Student: A lysine on one of the target's strands meets both a loop and the framework of the starting antibody. The target is a DUF2283 domain-containing protein from the TACK group: MEKDRIVMSYDKDADTVYISFGKPRKAVSEEIDPYVIVRRDPKTKEMVGITITNFSKYFETKKRLSIETPAS

The starting Fv is: VH: QVQLVESGPGLVQPSQSLSITCTVSGFSLTDYLIHWVRQSPGKGLEWLGVIFWDDHTNYNAAFISRLSITKDNSKSQVFFKMNSLQPNDTAVYYCDRGDYGKGPEWYWGQGTLVTVSA VL: DVLMTQSPLSLPVSLGDQASISCRSSQTSLNSNGEDNLEWYLQKPGQSPKLLIYKASNRAYGVPDRFSGSGSGTDFTLKISRVEAEDLGVYYCFQLFGERLTFGGGTKLEIK

Co-folded model of the target and the binder:
């Protein structure tokens, strides 16, 4: 059984992490906190990606990041 | 030299589809995001969407139902397709590459004017 | 959503005047280095926008020192100390937030 991939990319110059889930899909952005953007399929609400800006500083004030995912 | 060049149809009839090709040079589409922006007469600049190096796409919610962005990395081309054009879609359409932290410039194409006849 | 508001929308001036253009964002543009990811562009008729200021206060290469940017966080200002004819056009503030671009509505600098 082939599994979907998680791809994580860090742009050091922009201090931004991009995380993609599975195969390429169309999405819209949902800002869930000042530095964290979730990309979701607008029909299914399935999370297809995460962007974390100011990455090197994000966890100076937070211990963890939790994002609700739909079942399946 | 980083370059982006848009090629589009010029004139589009109402309710028809718009296709624009952005041809890039001086960098690889596997390394950068490509944004699409338009400028309407009297309205200013609007962000339409972006394609990531891995072909994921993210859109302005107002456009996602009729807009698709794709690319061919081997041809250095990004494709913009928007359906159901109306006269208020008349605008100059740009493809752009940002240069975050490596330099002070955002690289713009020359833009291509698309007129939707009344 | 991030909203950017420019004022004024139109700024009539005489040549040699000082001009001041404001941009306010609903969300901070500060990065981890204390830098603001806010840019100012000038667009002349028939041309694509050209970068004037990056990271809120740094002049792009070749931009005259009569242009200066200031501000931090959510409030930013572009000043032109003595307006010249080549400075006429529409000024936009521009913010990148992750993979999203947000633009101000523009400020037209024009002769009285």
């Amino acid at each position: 059984m082939e599994k979907d991939r998680i791809v994580m990319s860090y742009d050091k110059d922009a201090d931004t992490v991009y995380i993609s889930f599975g195969k390429p899909r169309k999405a819209v952005s949902e800002e869930i906190d000042p530095y964290v953007i979730v990309r979701r399929d607008p029909k299914t609400k399935e999370m297809v990606g995460i962007t974390i800006t100011n990455f090197s500083k994000y966890f100076e004030t937070k211990k963890r990041l939790s994002i609700e995912t739909p079942a399946s | 030299q980083v370059q982006l060049v848009e090629s589009g149809p010029g004139l589009v009839q109402p309710s028809q589809s718009l296709s624009i090709t952005c041809t890039v040079s001086g960098f690889s589409l596997t390394d950068y995001l490509i944004h699409w922006v338009r400028q309407s007469p009297g309205k200013g600049l609007e962000w339409l969407g972006v394609i990531f190096w891995d072909d994921h796409t993210n859109y302005n919610a107002a456009f996602i139902s009729r807009l698709s962005i794709t690319k061919d990395n081997s041809k250095s081309q990004v494709f913009f397709k928007m359906n159901s054009l109306q006269p208020n879609d008349t605008a100059v359409y740009y493809c752009d590459r940002g240069d975050y932290g490596k330099g002070p410039e955002w690289y713009w194409g020359q833009g291509t004017l698309v007129t939707v006849s009344a | 959503d991030v909203l950017m508001t420019q004022s004024p929308l139109s700024l009539p001036v005489s040549l040699g005047d000082q001009a001041s253009i404001s941009c306010r964002s609903s969300q901070t543009s500060l990065n981890s280095n204390g830098e603001d990811n806010l840019e100012w562009y000038l667009q002349k008729p028939g041309q694509s926008p050209k970068l004037l200021i990056y990271k809120a206060s740094n002049r792009a290469y070749g931009v005259p020192d009569r242009f200066s940017g200031s501000g931090s966080g959510t409030d930013f200002t572009l000043k032109i100390s003595r307006v010249e004819a080549e400075d006429l056009g529409v000024y936009y503030c521009f913010q990148l937030f992750g993979e999203r671009l947000t633009f101000g509505g523009g400020t037209k600098l024009e002769i009285k």

How should I read the variants?

Tutor: Every structure and every effect on binding here is a computed prediction, not a measurement. Numbering runs sequentially along each chain, and residues without a chain label are the target's. That lysine, Lys26, lies where heavy-chain CDR-H2 pairs backbone to backbone with Arg25 and Ala27.

Student: First come heavy-chain L33M, F52L and W53F, with light-chain N31D. Heavy-chain Leu33 has no steady contact, Phe52 rests on target Tyr18 and Arg39, and Trp53 on target Ser9 and Tyr18. Light-chain Asn31 grazes target Asn54.

Tutor: This variant is predicted to bind better and becomes the best design so far. Heavy-chain Met33 reaches target Tyr18, Phe53 keeps the tryptophan's partners, and Leu52 makes only faint contact. Light-chain Asp31 settles against target Asn54. Slimmer groups may fit around Tyr18 more comfortably, but no edit is isolated.

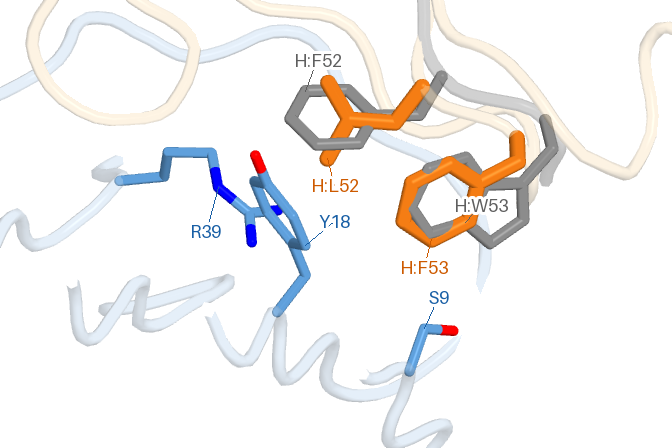
Heavy-chain W53F and F52L beside target Ser9, Tyr18 and Arg39, with old side chains gray, new ones orange and target residues blue. Only one of the repeated predictions is pictured each time, with dashes for its possible hydrogen bonds; the text follows the consensus of the predictions, so the two can differ.

Student: What about heavy-chain D55N, Y59K and D99G, with light-chain F97G? The old residues respectively touch Pro24, hold Lys26 and Ala27, sit near like-charged Asp11, and cover Glu31, Pro34, Tyr35 and Ile37.

Tutor: Predicted binding is far weaker, and no reliable pose emerges. Removing aromatic surface from both chains may contribute.

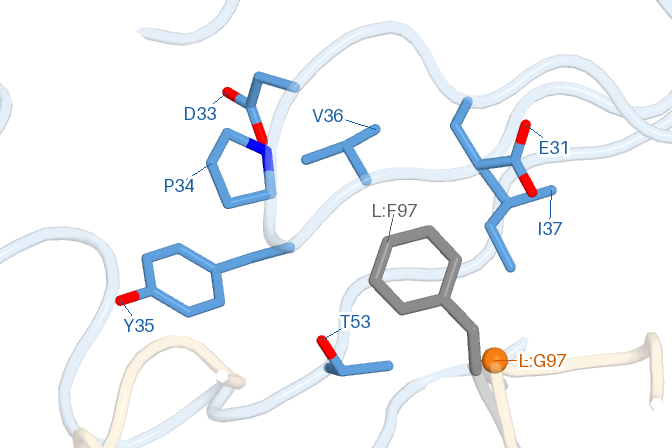
Light-chain F97G laid onto the earlier pose, near target Glu31, Pro34, Tyr35 and Ile37.

Student: Next are heavy-chain T57E and Y100P, with light-chain S32P and F97R. Heavy-chain Thr57 pairs with target Arg25 and Ala27, while Tyr100 lacks steady contact. Light-chain Ser32 touches target Tyr35 and Asn54, and Phe97 covers the patch around target Glu31.

Tutor: Together they are predicted to strengthen binding, and all are carried forward. Heavy-chain Glu57 keeps the pairing and lies against target Lys26, while Pro100 meets target Ala14. Light-chain Pro32 has no steady partner, but Arg97 forms a salt bridge with target Glu31. Complementary charges plausibly help.

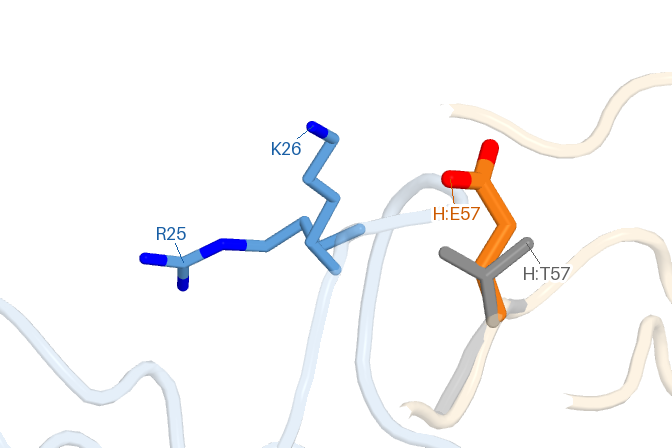
Heavy-chain T57E beside target Arg25 and Lys26.

Student: And heavy-chain H56Y and N58W, with light-chain D31N and G34F? Heavy-chain His56 hydrogen-bonds to the target's Gly22 and Lys23 backbone, and Asn58 to target Ser29. Light-chain Asp31 bonds through its backbone to target Tyr35, while Gly34 is free.

Tutor: The variant is predicted to bind far worse. Heavy-chain Tyr56 loses the bond to target Lys23, and Trp58 trades the target Ser29 bonds for packing. Light-chain Asn31 only rests on target Tyr35, and Phe34 finds nothing. Bulk may disturb CDR-H2, which also loses bonds to Ser20 and Arg25.

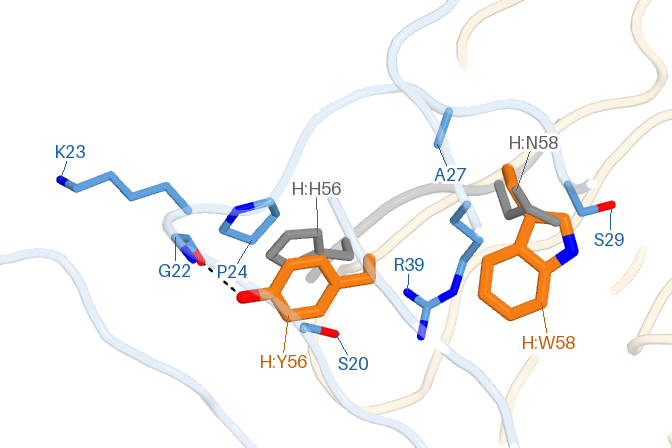
Heavy-chain H56Y and N58W near target Ser20, Gly22, Lys23, Ser29 and Arg39.

Student: Heavy-chain Gly103 has no steady target contact. What does G103K do?

Tutor: Predicted binding hardly moves, so the glycine stays. The lysine finds no partner either, and small gains and losses elsewhere seem to cancel.

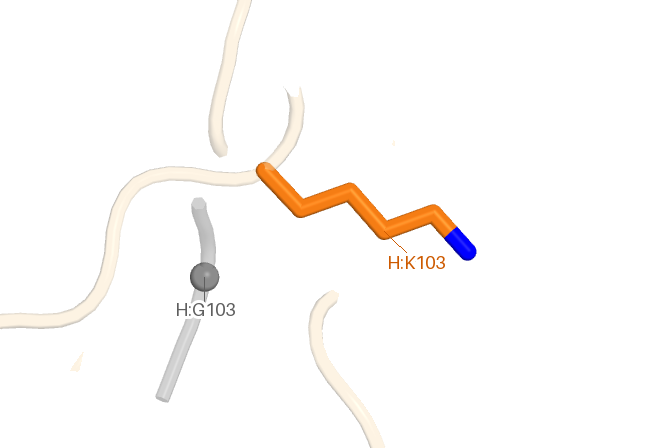
Heavy-chain G103K, with the old binder laid onto the new pose and no target residue close enough to draw.

Student: Consider heavy-chain E57R with light-chain S29D, R97K and G98K. Heavy-chain Glu57 lies against target Lys26. Light-chain Ser29 is free, Arg97 pairs with target Glu31, and Gly98 skims target Tyr18, Ile37, Thr51 and Thr53.

Tutor: These are predicted to weaken binding greatly, leaving no dependable pose. An arginine beside Arg25 and Lys26 could be repelled, though the other edits may share the blame.

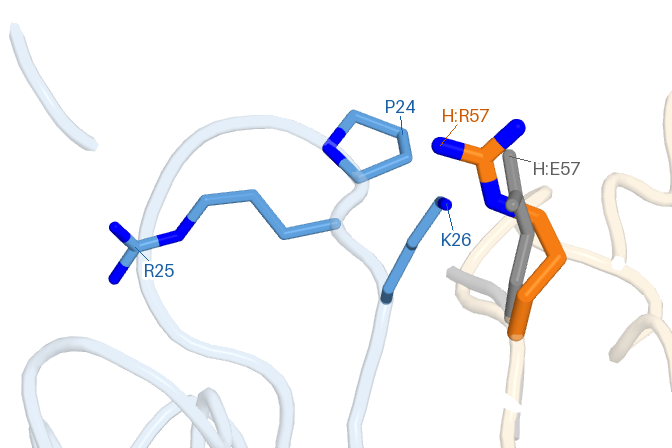
Heavy-chain E57R near target Pro24, Arg25 and Lys26.

Student: How about heavy-chain D55E and P100I, with light-chain N33D and E99K? The first three sites touch Pro24, Ala14 and, faintly, Lys57. Light-chain Glu99 hydrogen-bonds to target Ser29 and Thr51 and forms a salt bridge with Arg39.

Tutor: Much worse binding is predicted, with the pose uncertain. Reversing the charge next to Arg39 is a natural suspect, but it is not tested alone.

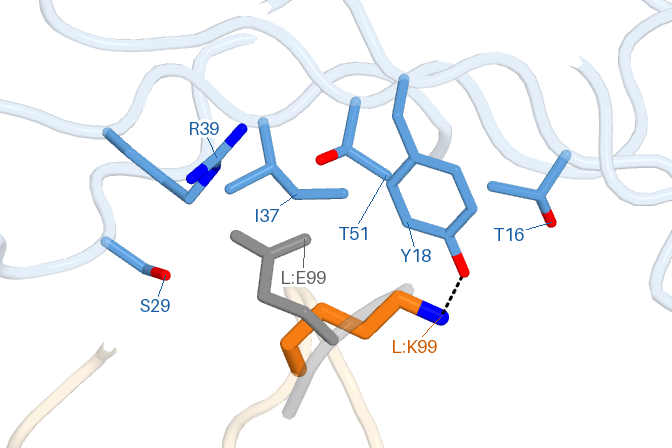
Light-chain E99K near target Ser29, Arg39 and Thr51.

Student: Now take heavy-chain F53W and N58G, with light-chain R97K and R100K. The old residues contact, in order, Ser9 and Tyr18; Val28, Ser29 and Arg39; Glu31; and Ser29.

Tutor: This combination is predicted to bind worse. Heavy-chain Trp53 gains a hydrogen bond to target Ser9, but Gly58 hardly reaches anything. Light-chain Lys97 and Lys100 bond to the target backbone at Pro34 and Ser29. Those gains apparently cannot replace the asparagine's bonds and the Glu31 salt bridge.

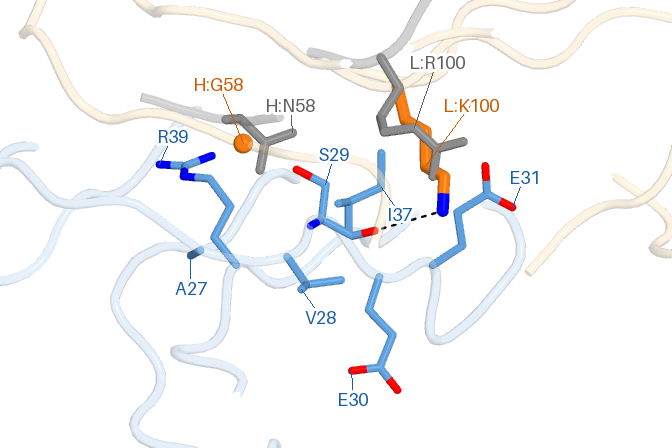
Heavy-chain N58G and light-chain R100K near target Val28, Ser29, Glu31 and Arg39.

Student: What of light-chain G98K alone, where the glycine skims target Tyr18, Ile37, Thr51 and Thr53?

Tutor: It is predicted to weaken binding. The lysine reaches target Glu31, but neighboring light-chain Glu99 stops packing against target Arg39. There may be little room for a side chain here.

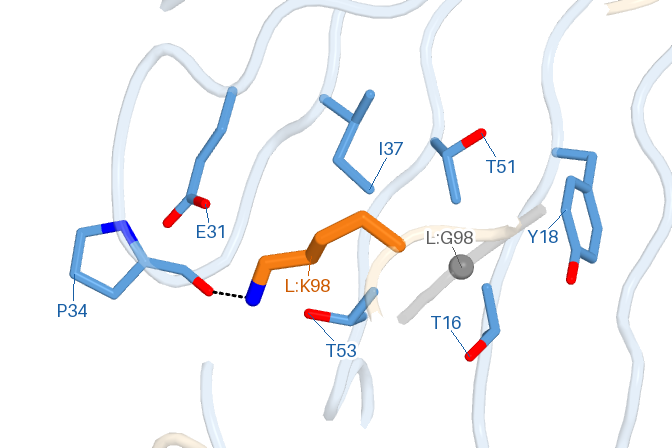
Light-chain G98K near target Tyr18, Glu31, Ile37 and Thr51.

Student: Heavy-chain Asp55 rests on target Pro24. What happens with D55G?

Tutor: Binding is predicted to weaken. Glycine barely reaches Pro24, and the lost packing or a looser loop could explain the decline.

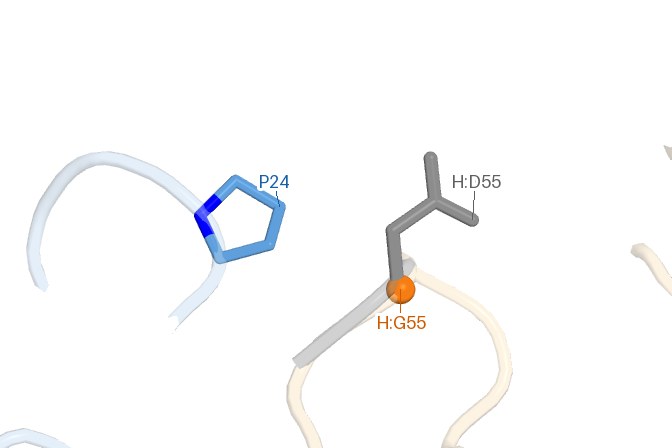
Heavy-chain D55G beside target Pro24.

Student: Then come heavy-chain N58Y and light-chain L30M, D31N and R100K. Heavy-chain Asn58 bonds to target Ser29. Light-chain Leu30 brushes target Tyr35, Asp31 bonds to that tyrosine, and Arg100 touches target Ser29.

Tutor: The prediction is for much weaker binding. Heavy-chain Tyr58 bonds to target Arg39 instead of Ser29. Light-chain Asn31 turns to target Asn54, while Met30 and Lys100 have no steady contact. Losing Ser29 may matter, as with the other replacements of heavy-chain Asn58, though none is isolated.

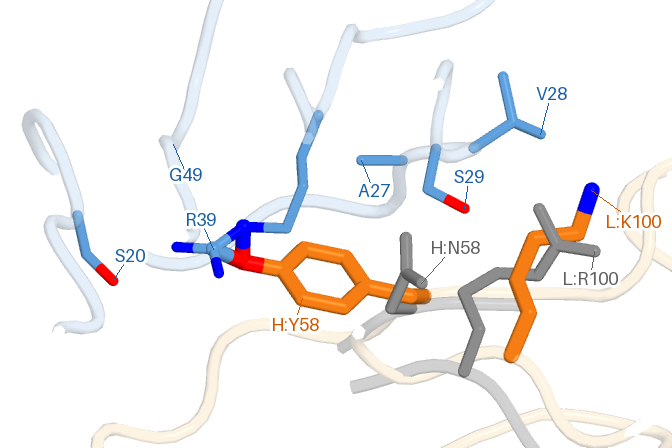
Heavy-chain N58Y and light-chain R100K near target Ala27, Ser29 and Arg39.

Student: And heavy-chain D54T, where the aspartate hydrogen-bonds to target Ser20?

Tutor: That edit is predicted to weaken binding. Threonine only grazes Ser9 and Pro24. Heavy-chain His56 takes over target Ser20 but gives up the Gly22 and Lys23 backbone, suggesting the aspartate helps keep the histidine in place.

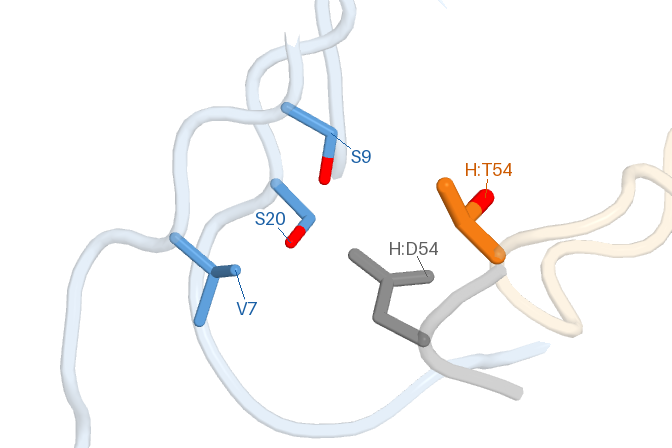
Heavy-chain D54T near target Val7, Ser9 and Ser20.

Student: Light-chain Asp31 bonds through its backbone to target Tyr35. How does D31S fare?

Tutor: Predicted binding is about the same, and the aspartate stays. Serine merely brushes target Asn54, so the lost bond seems dispensable.

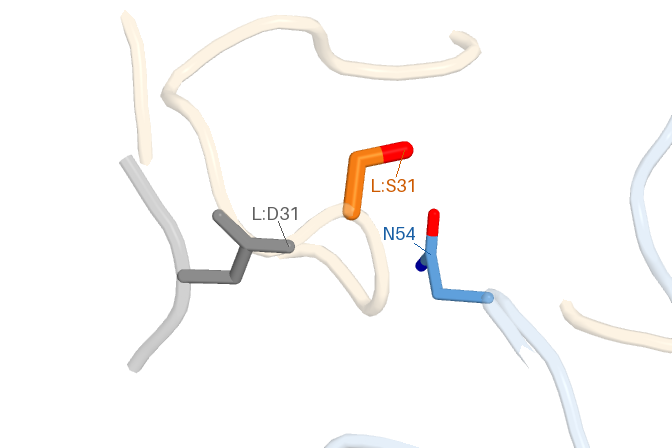
Light-chain D31S near target Asn54, with the old binder laid onto the new pose.

Student: What about light-chain L96S? The leucine has no steady target contact.

Tutor: It is predicted to bind better, making this the best design so far. Serine has no target partner either. Heavy-chain Asp99 and Lys102 now touch target Ala14, and light-chain Pro32 meets target Pro34, while heavy-chain Asn58 and light-chain Glu99 lose some contacts. The loops may settle differently, but the contacts give no clear explanation.

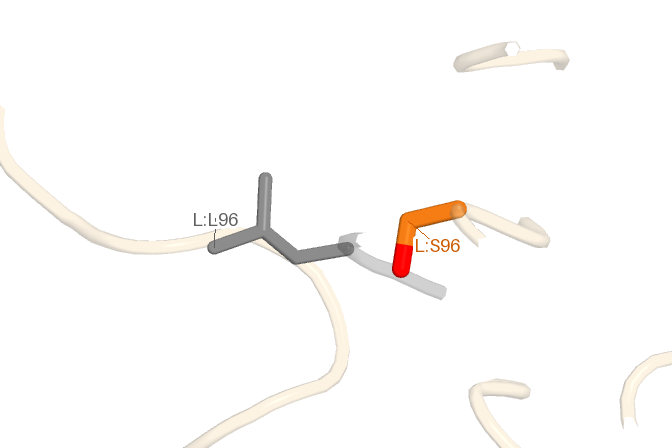
Light-chain L96S, with no target residue close enough to draw.

Student: Next are heavy-chain F53Y and E57Q, with light-chain P32E and E99L. Heavy-chain Phe53 covers target Ser9, Asp11 and Tyr18, and Glu57 touches target Lys26. Light-chain Pro32 rests on target Pro34 and Tyr35, and Glu99 bonds to target Ser29 and Thr51.

Tutor: They are predicted to weaken binding sharply. Heavy-chain Tyr53 bonds to target Asp11, while Gln57 keeps the backbone pairing but leaves target Lys26. Light-chain Glu32 meets target Tyr35 and Lys57, and Leu99 lies against target Tyr18 and Arg39. Leucine cannot bond to the Ser29 and Thr51 hydroxyls, which may be costly.

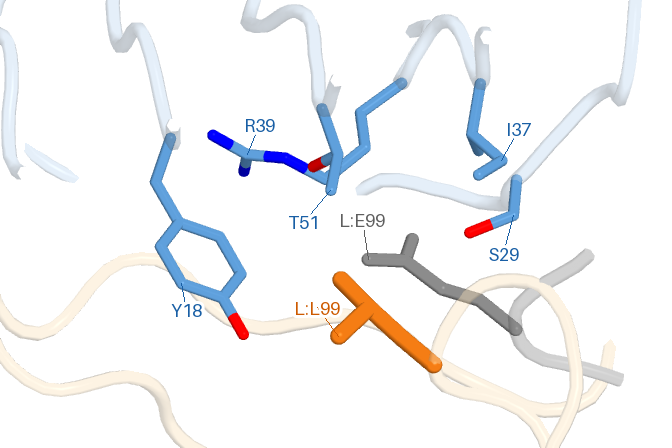
Light-chain E99L near target Tyr18, Ser29, Arg39 and Thr51.

Student: Light-chain Leu101 also lacks steady target contact. Does L101F matter?

Tutor: It leaves predicted binding essentially unchanged and is not kept. The ring does not engage the target either.

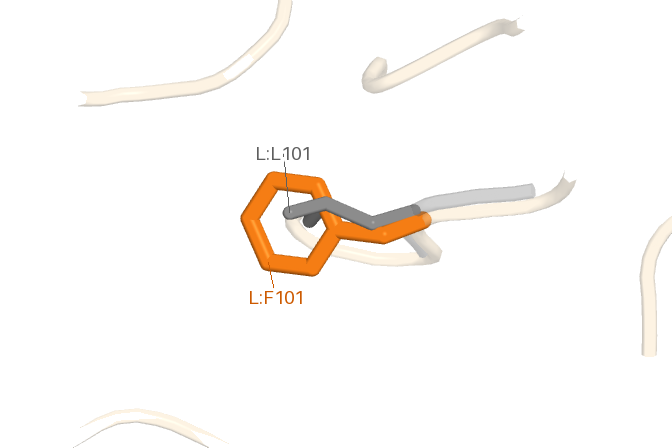
Light-chain L101F, with no target residue near enough to show.

Student: Heavy-chain Glu105 sits close to like-charged target Asp13. What does E105K do?

Tutor: Binding is predicted to stay about level, so the glutamate remains. The lysine does form a salt bridge with Asp13, but perhaps water competes too well for that pair to add much.

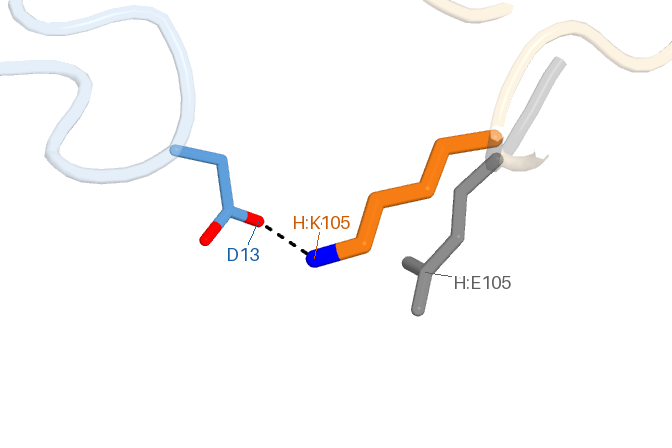
Heavy-chain E105K beside target Asp13.

Student: And heavy-chain L52T and Y59I, with light-chain R97N and G98F? Heavy-chain Leu52 touches target Arg39, and Tyr59 holds target Lys26 and Ala27. Light-chain Arg97 pairs with target Glu31, and Gly98 skims target Ser29, Glu31 and Ile37.

Tutor: The variant is predicted to bind far worse, without a trustworthy pose. Removing the salt bridge and crowding the glycine's site are both plausible causes.

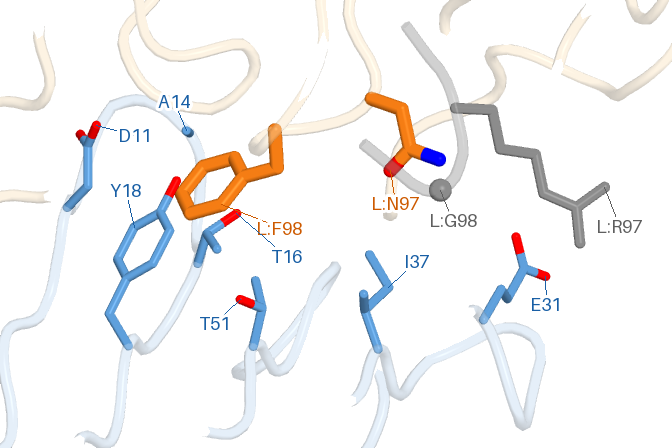
Light-chain G98F and R97N laid onto the earlier pose, near target Tyr18, Glu31, Ile37 and Thr51.

Student: Which design is best overall?

Tutor: The one carrying heavy-chain L33M, F52L, W53F, T57E and Y100P, with light-chain N31D, S32P, L96S and F97R. It has a confident modelled interface and is predicted to bind far better than the start: VH: QVQLVESGPGLVQPSQSLSITCTVSGFSLTDYMIHWVRQSPGKGLEWLGVILFDDHENYNAAFISRLSITKDNSKSQVFFKMNSLQPNDTAVYYCDRGDPGKGPEWYWGQGTLVTVSA VL: DVLMTQSPLSLPVSLGDQASISCRSSQTSLDPNGEDNLEWYLQKPGQSPKLLIYKASNRAYGVPDRFSGSGSGTDFTLKISRVEAEDLGVYYCFQSRGERLTFGGGTKLEIK

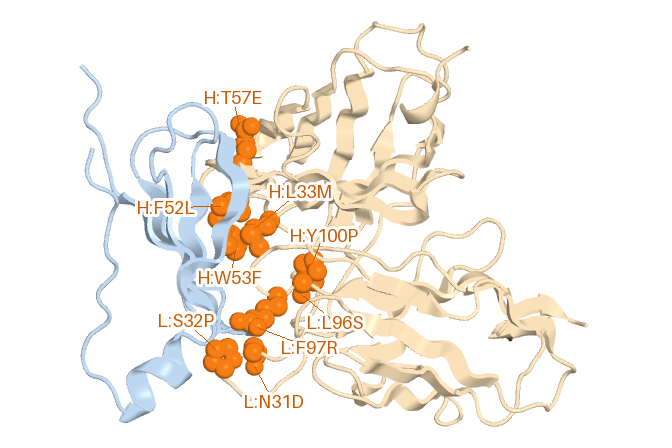
The final complex, with the target pale blue, the binder pale orange and side chains that differ from the start as orange spheres.

Student: So what does this target want?

Tutor: The predictions favor backbone pairing with Arg25 and Ala27, with heavy-chain Glu57, Tyr59 and the nearby framework gathered around target Lys26. They favor heavy-chain Asp54 bonding to target Ser20, Asp55 against target Pro24, His56 at the target's Gly22 and Lys23 backbone, and a compact polar Asn58 at target Ser29. Target Tyr18 suits nonpolar partners such as heavy-chain Met33 and Phe53. On the light chain, they favor Arg97 facing target Glu31, glycine at 98, and Glu99 reaching target Ser29 and Thr51.

Single edits argue against lysine at light-chain 98, threonine at heavy-chain 54 and glycine at heavy-chain 55. Combined edits warn, less firmly, against large rings at heavy-chain 58 and against losing the acids at heavy-chain 57 and light-chain 99.